The target was an HU family DNA-binding protein from an uncultured Alistipes species.

Target sequence: MKSVIENCIKPLKNDKTMTKDELATKVAQKCGLSHSDALRAIEGMMTVMSGAFSSGENIYLRGFGTFKIVLRQAKNGRDISRNQEVSIPEHHAVKFIPCSRLKERVRKSNRCQH

Starting minibinder sequence: GKKVFSKEEEDDAEFAIFINSEIIAKAARKGDEKIAEEAYQRLKEIAKDFPKNARDMAEYYREDYSGLAREYYDKLIEFAKEVEQ

A model of the two together, with the target as the first chain:
């Protein structure tokens, strides 16, 4: 008998979502690496990127895009006096900014441009 | 006439656009209007050849900045649209 978990996972498998393991397989194929070497490189990249973001550094990837640290307010901006509590809002976040070429490629693909 | 640029030339322009957009953000935060203005002028020069790239970056930046910095990003967007026409 199938478990409830397996039935919940089936719809996710139909979504267009690539897991880290699937990414490593494709990178390994593209670069002539073993799967384990590709996975280790991807995990190392994630570790290095996390450290950079924690220190407030952006990561610029030429021809692809930029992972940028931005300052966000946790609160709305229209009622600053509503709670008089401006001190909680500020926090950093990571935002991905694709280069224009990547943005355009995604837009054309999603419109079935031939 | 319109020029056709290589991927490398576009990538160089994208980096310069990113750097000067960062300069505007940092300078505006410090109240250093001269530095922000100089970065804006460099962005306008780049936008003459790469208006879409400049506009796209400024549109992303304006989302997270206000005041002087946002004013510069909005001006760059307007300039780039003019060049695209």
């Amino acid at each position: 008998m199938k478990s409830v978990i397996e039935n919940c996972i089936k719809p996710l498998k139909n979504d267009k979502t690539m897991t880290k393991d699937e990414l490593a397989t494709k990178v390994a194929q593209k670069c002539g690496l073993s799967h384990s070497d590709a996975l280790r490189a991807i995990e190392g990249m994630m570790t290095v990127m996390s450290g950079a973001f924690s220190s407030g550094e952006n990561i610029y990837l030429r021809g692809f895009g930029t992972f940028k640290i931005v300052l966000r307010q946790a609160k709305n901006g229209r009622d600053i006096s509503r709670n008089q509590e401006v001190s909680i809002p500020e926090h950093h976040a990571v935002k991905f900014i694709p280069c224009s070429r990547l943005k355009e490629r995604v837009r054309k693909s999603n419109r079935c441009q031939h | 006439g319109k020029k056709v640029f290589s991927k490398e030339e576009e990538d160089d322009a994208e980096f310069a656009i990113f750097i000067n957009s960062e300069i505007i953000a940092k300078a505006a935060r410090k109240g250093d209007e001269k530095i922000a203005e100089e970065a804006y002028q460099r962005l306008k020069e780049i936008a003459k050849d790469f208006p879409k790239n400049a506009r796209d970056m400024a549109e992303y930046y304006r989302e997270d900045y206000s005041g002087l910095a946002r004013e510069y990003y909005d001006k760059l967007i307007e300039f780039a649209k003019e060049v695209e026409q």

All structures and binding effects here were predicted by a model, and experiments might show something different.

The first candidate combined two mutations in the binder's third helix, Asp56 to Asn and Tyr60 to Phe, and was predicted to bind about as well as the start. Asp56 had made a hydrogen bond to target Ser100 and a salt bridge to target Lys103, and the neutral Asn hydrogen-bonded to both. Phe60 still lay against target Ile97 and Pro98 and added some packing on Lys95. These conservative swaps seemed to preserve most of the local fit, and the starting sequence remained the working design.

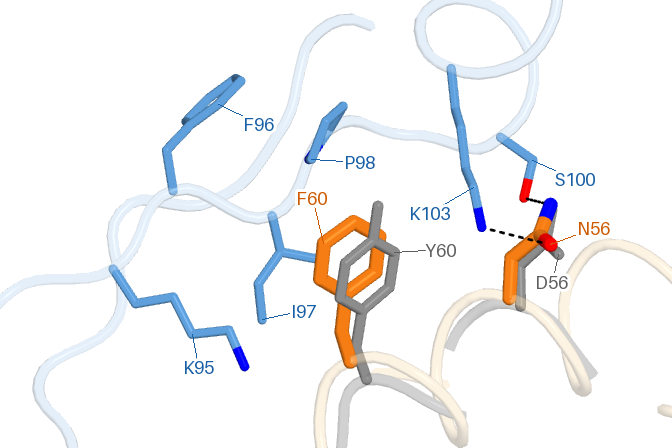
Binder Asp56 to Asn and Tyr60 to Phe near target Lys95, Ile97, Pro98, Ser100 and Lys103, with old side chains gray, new ones orange and target residues blue. In every panel, a dashed line is a polar contact in that particular model; the discussion ignores those that don't recur across predictions.

Next came Asp11 to Glu in the first helix and Glu59 to Gln in the third, giving a candidate expected to be a weaker binder. Asp11 had rested against target Arg62 and formed a salt bridge with Arg101, while Glu59 only grazed target Lys103. The new complex could not be modelled reliably, so it was unclear whether the longer acid or the lost charge mattered. Neither was kept.

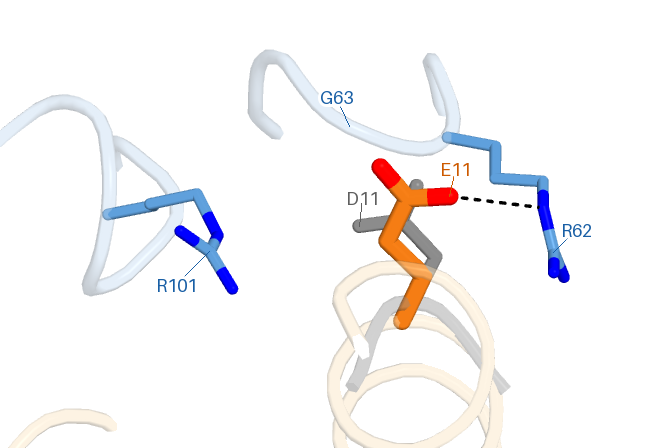
Binder Asp11 to Glu, with target Arg62, Gly63 and Arg101.

Glu14 to Asp, in the first helix, was predicted to be harmless. Glu14 had touched target Cys99 and hydrogen-bonded to Ser100, including its backbone. Asp, one carbon shorter, lost those bonds and only brushed target Tyr60 and Cys99. Elsewhere, binder Met57 gained packing on target Ile97, and binder Glu8 lost a backbone hydrogen bond with target Arg62. The Ser100 bonds appeared dispensable, but the working design stayed as it was.

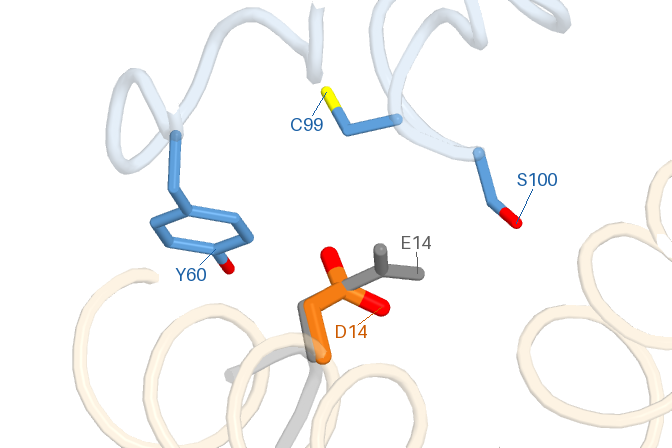
Binder Glu14 to Asp, with target Tyr60, Cys99 and Ser100.

With Tyr65 to Trp, in the loop after the third helix, the modelled interaction became much weaker. Tyr65 had both leaned on target Lys68 and hydrogen-bonded to it. The candidate had no dependable binding arrangement and was dropped. Trp is bulkier and lacks the hydroxyl, and either difference could have spoiled the fit.

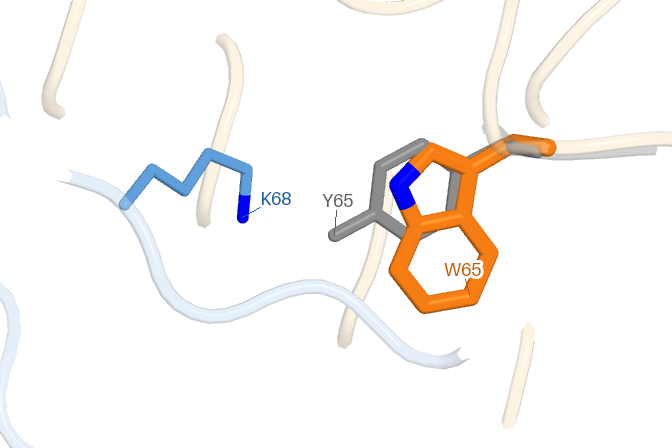
Binder Tyr65 to Trp, with target Lys68.

Tyr61 to His, in the third helix, was predicted to be very harmful. The tyrosine had packed against Lys68 and Ile97, on two target strands. The mutant could not be placed with confidence, but a smaller, more polar ring would plausibly cover Ile97 and the hydrocarbon part of Lys68 less well. Tyr61 was retained.

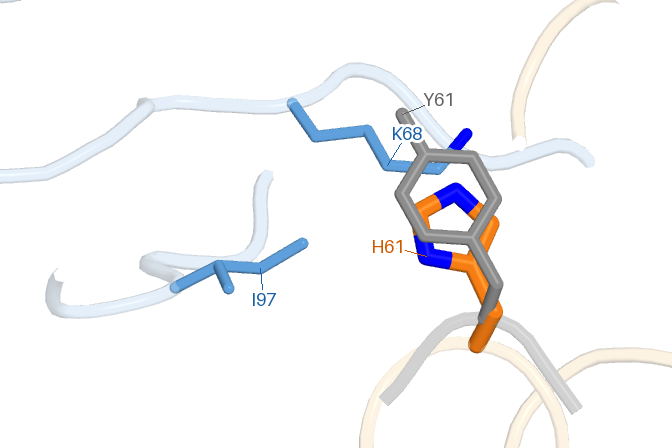
Binder Tyr61 to His, with target Lys68 and Ile97.

A candidate pairing Asp56 to Leu with Tyr61 to His was predicted to bind far worse and was discarded. Leu could not supply the polar bonds that Asp56 had made with target Ser100 and Lys103. However, the complex was again uncertain, and His61 alone had produced a large predicted loss, so the comparison said little about Leu.

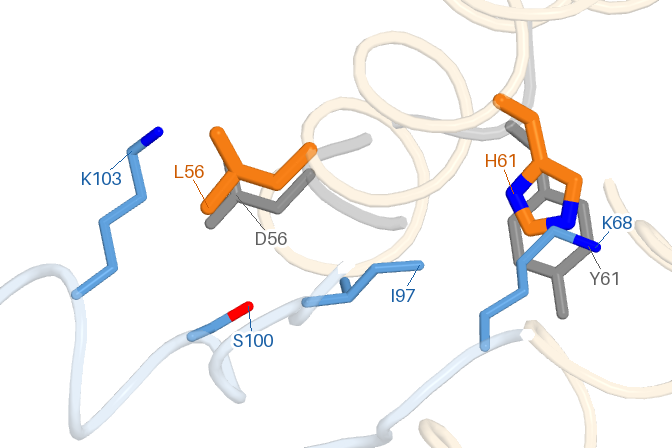
Binder Asp56 to Leu and Tyr61 to His, with target Lys68, Ile97, Ser100 and Lys103.

Glu10 to Gln and Asp64 to Gln together gave a candidate expected to be a much weaker binder. Glu10, in the first helix, had formed a salt bridge with target Arg101. Asp64, in the third, had touched target Val70 and bridged both Arg72 and Lys95. No reliable complex emerged. Neutralizing two acids that faced basic residues was a likely cause, though their shares could not be separated, and both acids stayed.

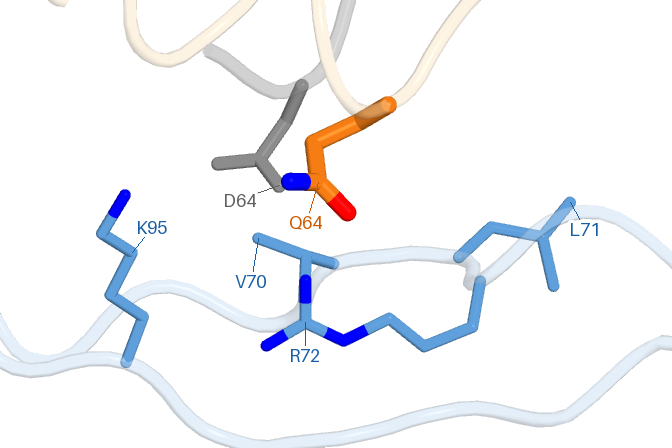
Binder Asp64 to Gln, with target Val70, Leu71, Arg72 and Lys95.

Asp11 to Leu left the modelled interaction essentially unchanged. Leu kept the packing on target Arg62 but gave up the salt bridge to Arg101. Binder Ser66 gained a hydrogen bond to target Gln73, while binder Glu8 lost its backbone bond with Arg62. Position 11 evidently did not require a charge, although Leu was not adopted.

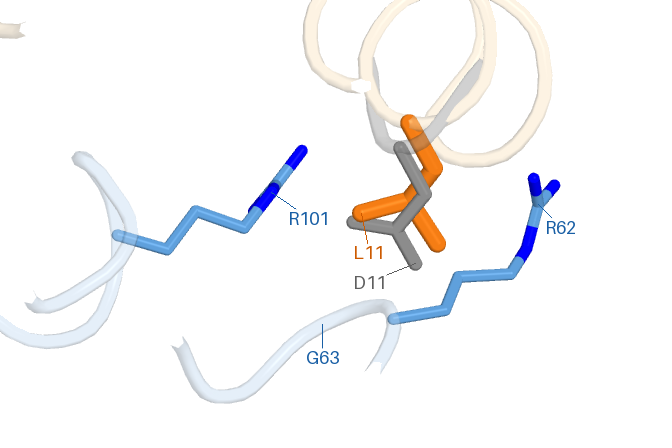
Binder Asp11 to Leu, with target Arg62, Gly63 and Arg101.

Phe18 to Tyr, in the first helix, was predicted to be helpful. The ring still packed against target Tyr60 and Thr66, and the residue now also hydrogen-bonded to target Asn58. The added hydroxyl probably explained the gain, since it reached a polar partner without sacrificing the aromatic contact. This candidate became the working design.

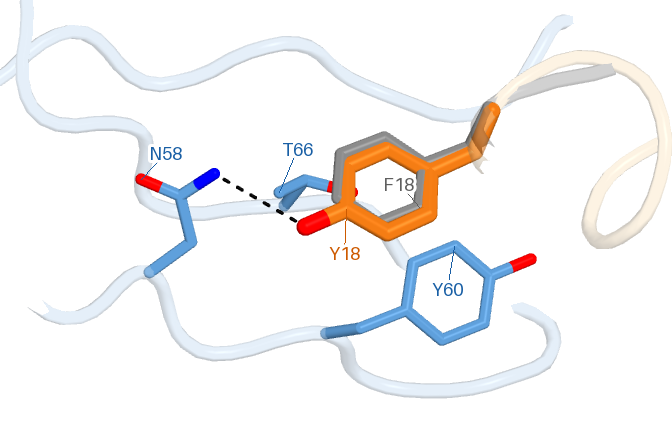
Binder Phe18 to Tyr, with target Asn58, Tyr60 and Thr66.

Adding Asp11 to Tyr and Lys52 to Arg made the modelled interaction stronger. Tyr11 gave up the salt bridge but spread across target Arg62, Gly63 and Arg101, a surface that can suit a ring because arginines offer flat faces and glycine leaves room. In the third helix, Lys52 had scarcely reached target Ser100, whereas Arg hydrogen-bonded to its backbone. Either mutation could have contributed, and both entered the working design.

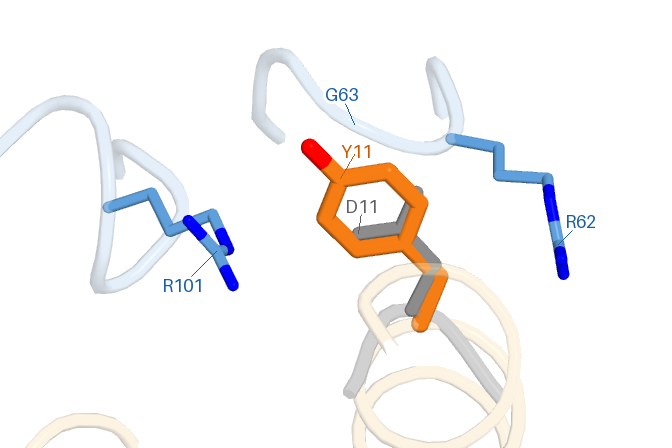
Binder Asp11 to Tyr, with target Arg62, Gly63 and Arg101.

The next candidate, with Phe15 to Lys and Asp56 to Asn, was predicted to bind much worse and was set aside. In the first helix, Lys15 kept both the packing and the backbone hydrogen bond that Phe had made with target Tyr60. Asn56 hydrogen-bonded to target Lys103 and the Pro98 backbone, and binder Glu59 took over the salt bridge to Lys103. These contacts did not readily explain the loss. Because Asn56 had been tolerated in another background, suspicion fell on replacing a ring with a positive charge near an already basic surface.

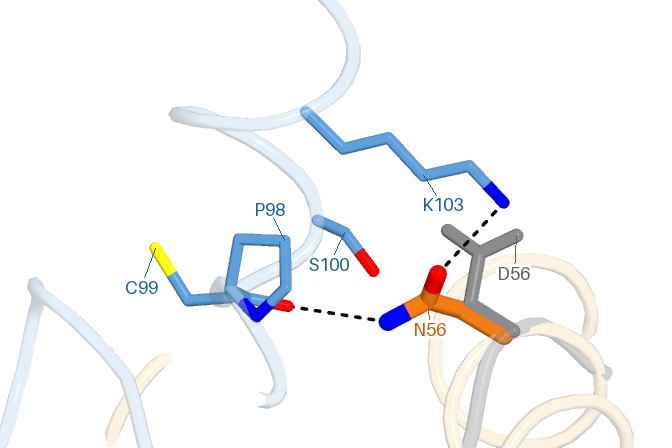
Binder Asp56 to Asn, with target Pro98, Cys99, Ser100 and Lys103.

Asn53 to Gln with Tyr60 to Asp, both in the third helix, was predicted to be strongly harmful. Position 53 had only a glancing contact with target Ser100 either way. Asp60 kept the backbone hydrogen bond with target Lys95 and the contact with Ile97, but lost the packing on Lys95 and Pro98. It formed a salt bridge to target Lys103 while binder Asp56 lost its own, suggesting that the acids competed for one partner. Neither mutation was carried forward.

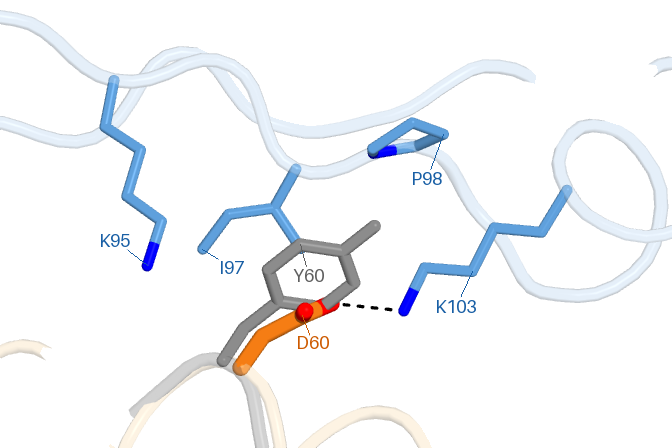
Binder Tyr60 to Asp, with target Lys95, Ile97, Pro98 and Lys103.

Glu14 to Asp combined with Tyr60 to Pro was expected to give a stronger binder. Asp14 again let go of target Ser100. Pro60 covered less of the target than Tyr, keeping only the Ile97 packing and the backbone bond with Lys95. Its neighbours gained, however: binder Arg52 formed a salt bridge with target Glu104, Asp56 packed against target Ser100, and Met57 against target Ile97. A compact, uncharged residue may have let the helix settle differently. Asp14 alone had made little difference, which hinted at a role for Pro, but Pro was never tested by itself. Both joined the working design.

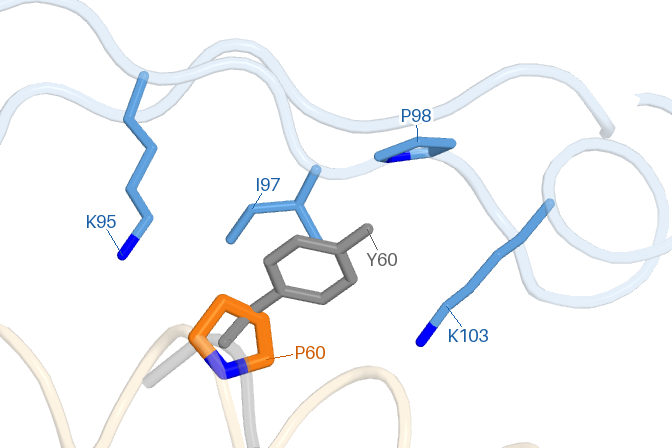
Binder Tyr60 to Pro, with target Lys95, Ile97, Pro98 and Lys103.

After Tyr65 to Phe, the candidate was predicted to bind worse. The ring still lay against target Lys68, but the hydrogen bond was gone. Since the two residues differ only by a hydroxyl, that group appeared to matter, and Tyr65 stayed.

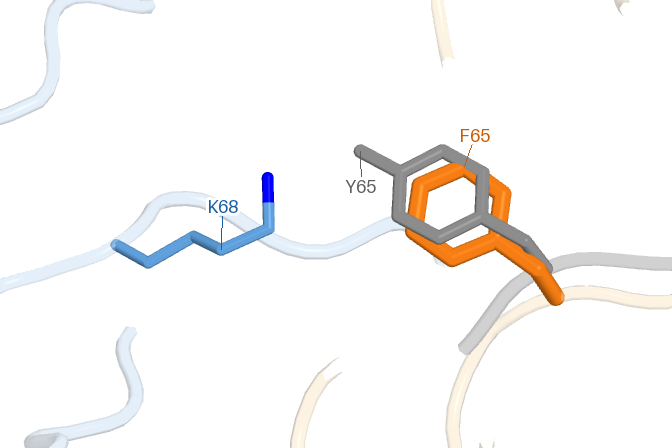
Binder Tyr65 to Phe, with target Lys68.

The modelled interaction weakened greatly with Glu8 to Arg and Arg52 to Ala. Glu8, in the first helix, had held target Arg62 through a salt bridge and a backbone hydrogen bond, whereas Arg8 made no stable contact, perhaps because like charges repelled. Ala52 could not reach target Glu104 and barely met Ser100. Binder Tyr11 also slipped off target Arg101. With two charge pairs broken at once, neither mutation could be singled out, and both were rejected.

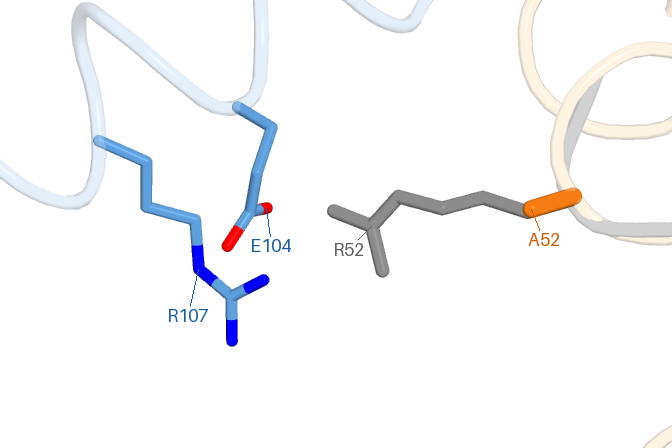
Binder Arg52 to Ala, with target Glu104 and Arg107.

Tyr11 to Asp together with Pro60 to Asp was expected to make a far weaker binder. Asp11 recovered its salt bridge to target Arg101 but lost the ring's broad packing. Asp60 again paired with target Lys103 as binder Asp56 lost that bridge, and the packing of Asp56 on target Ser100 and of binder Met57 on target Ile97 disappeared. The new charge pairs apparently did not repay what was displaced, and the working design was unchanged.

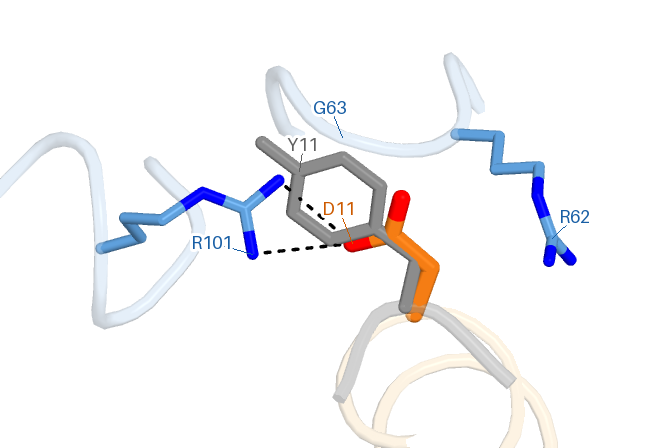
Binder Tyr11 to Asp, with target Arg62, Gly63 and Arg101.

Glu22 to Asn with Tyr65 to Val was predicted to bind far worse. Glu22, in the first helix, had hydrogen-bonded to target Asn58 and formed a salt bridge with Lys68, but the shorter, neutral Asn hardly reached either. Val65 had no lasting target contact, and binder Met57 left target Ile97. Lys68 thus lost two partners together, a plausible reason for the decline, and neither mutation was kept.

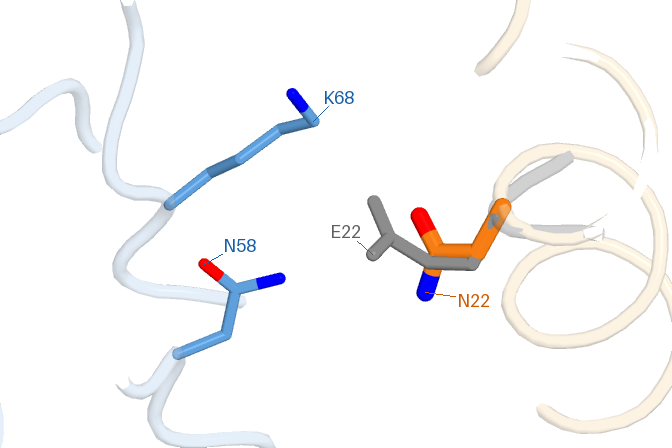
Binder Glu22 to Asn, with target Asn58 and Lys68.

The best design overall carried Asp11 to Tyr, Glu14 to Asp, Phe18 to Tyr, Lys52 to Arg and Tyr60 to Pro. It was predicted to bind far better than the start, with a confidently modelled interface.

Final sequence: GKKVFSKEEEYDADFAIYINSEIIAKAARKGDEKIAEEAYQRLKEIAKDFPRNARDMAEPYREDYSGLAREYYDKLIEFAKEVEQ

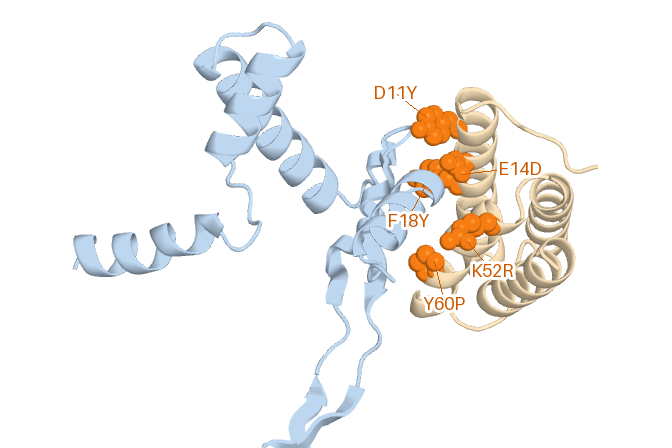
The final complex, with the target pale blue, the binder pale orange and side chains that differ from the start as orange spheres.

The predictions favored a binder that met this largely basic surface with aromatic rings and well-placed acids. Tyr18 packed on target Tyr60 and Thr66 while bonding to Asn58, Tyr61 covered target Lys68 and Ile97, and Tyr65 gave Lys68 both a ring and a hydroxyl. These three had the clearest support, from single mutations. Combined mutations suggested Tyr at binder position 11, Phe at 15, Arg at 52 facing target Glu104, and an uncharged residue such as Pro at 60. They also supported keeping the binder's acids at 8 for target Arg62, 10 for Arg101, 22 for Lys68, and 64 for Arg72 and Lys95. Binder Asp56 held target Ser100 and Lys103, though Asn was tolerated there once.

The predictions disfavored His at binder position 61 and Trp or Phe at 65. Less directly, they argued against Val at 65, positive charges at 8 and 15, and an acid at 60, where a new salt bridge came at the expense of an existing one.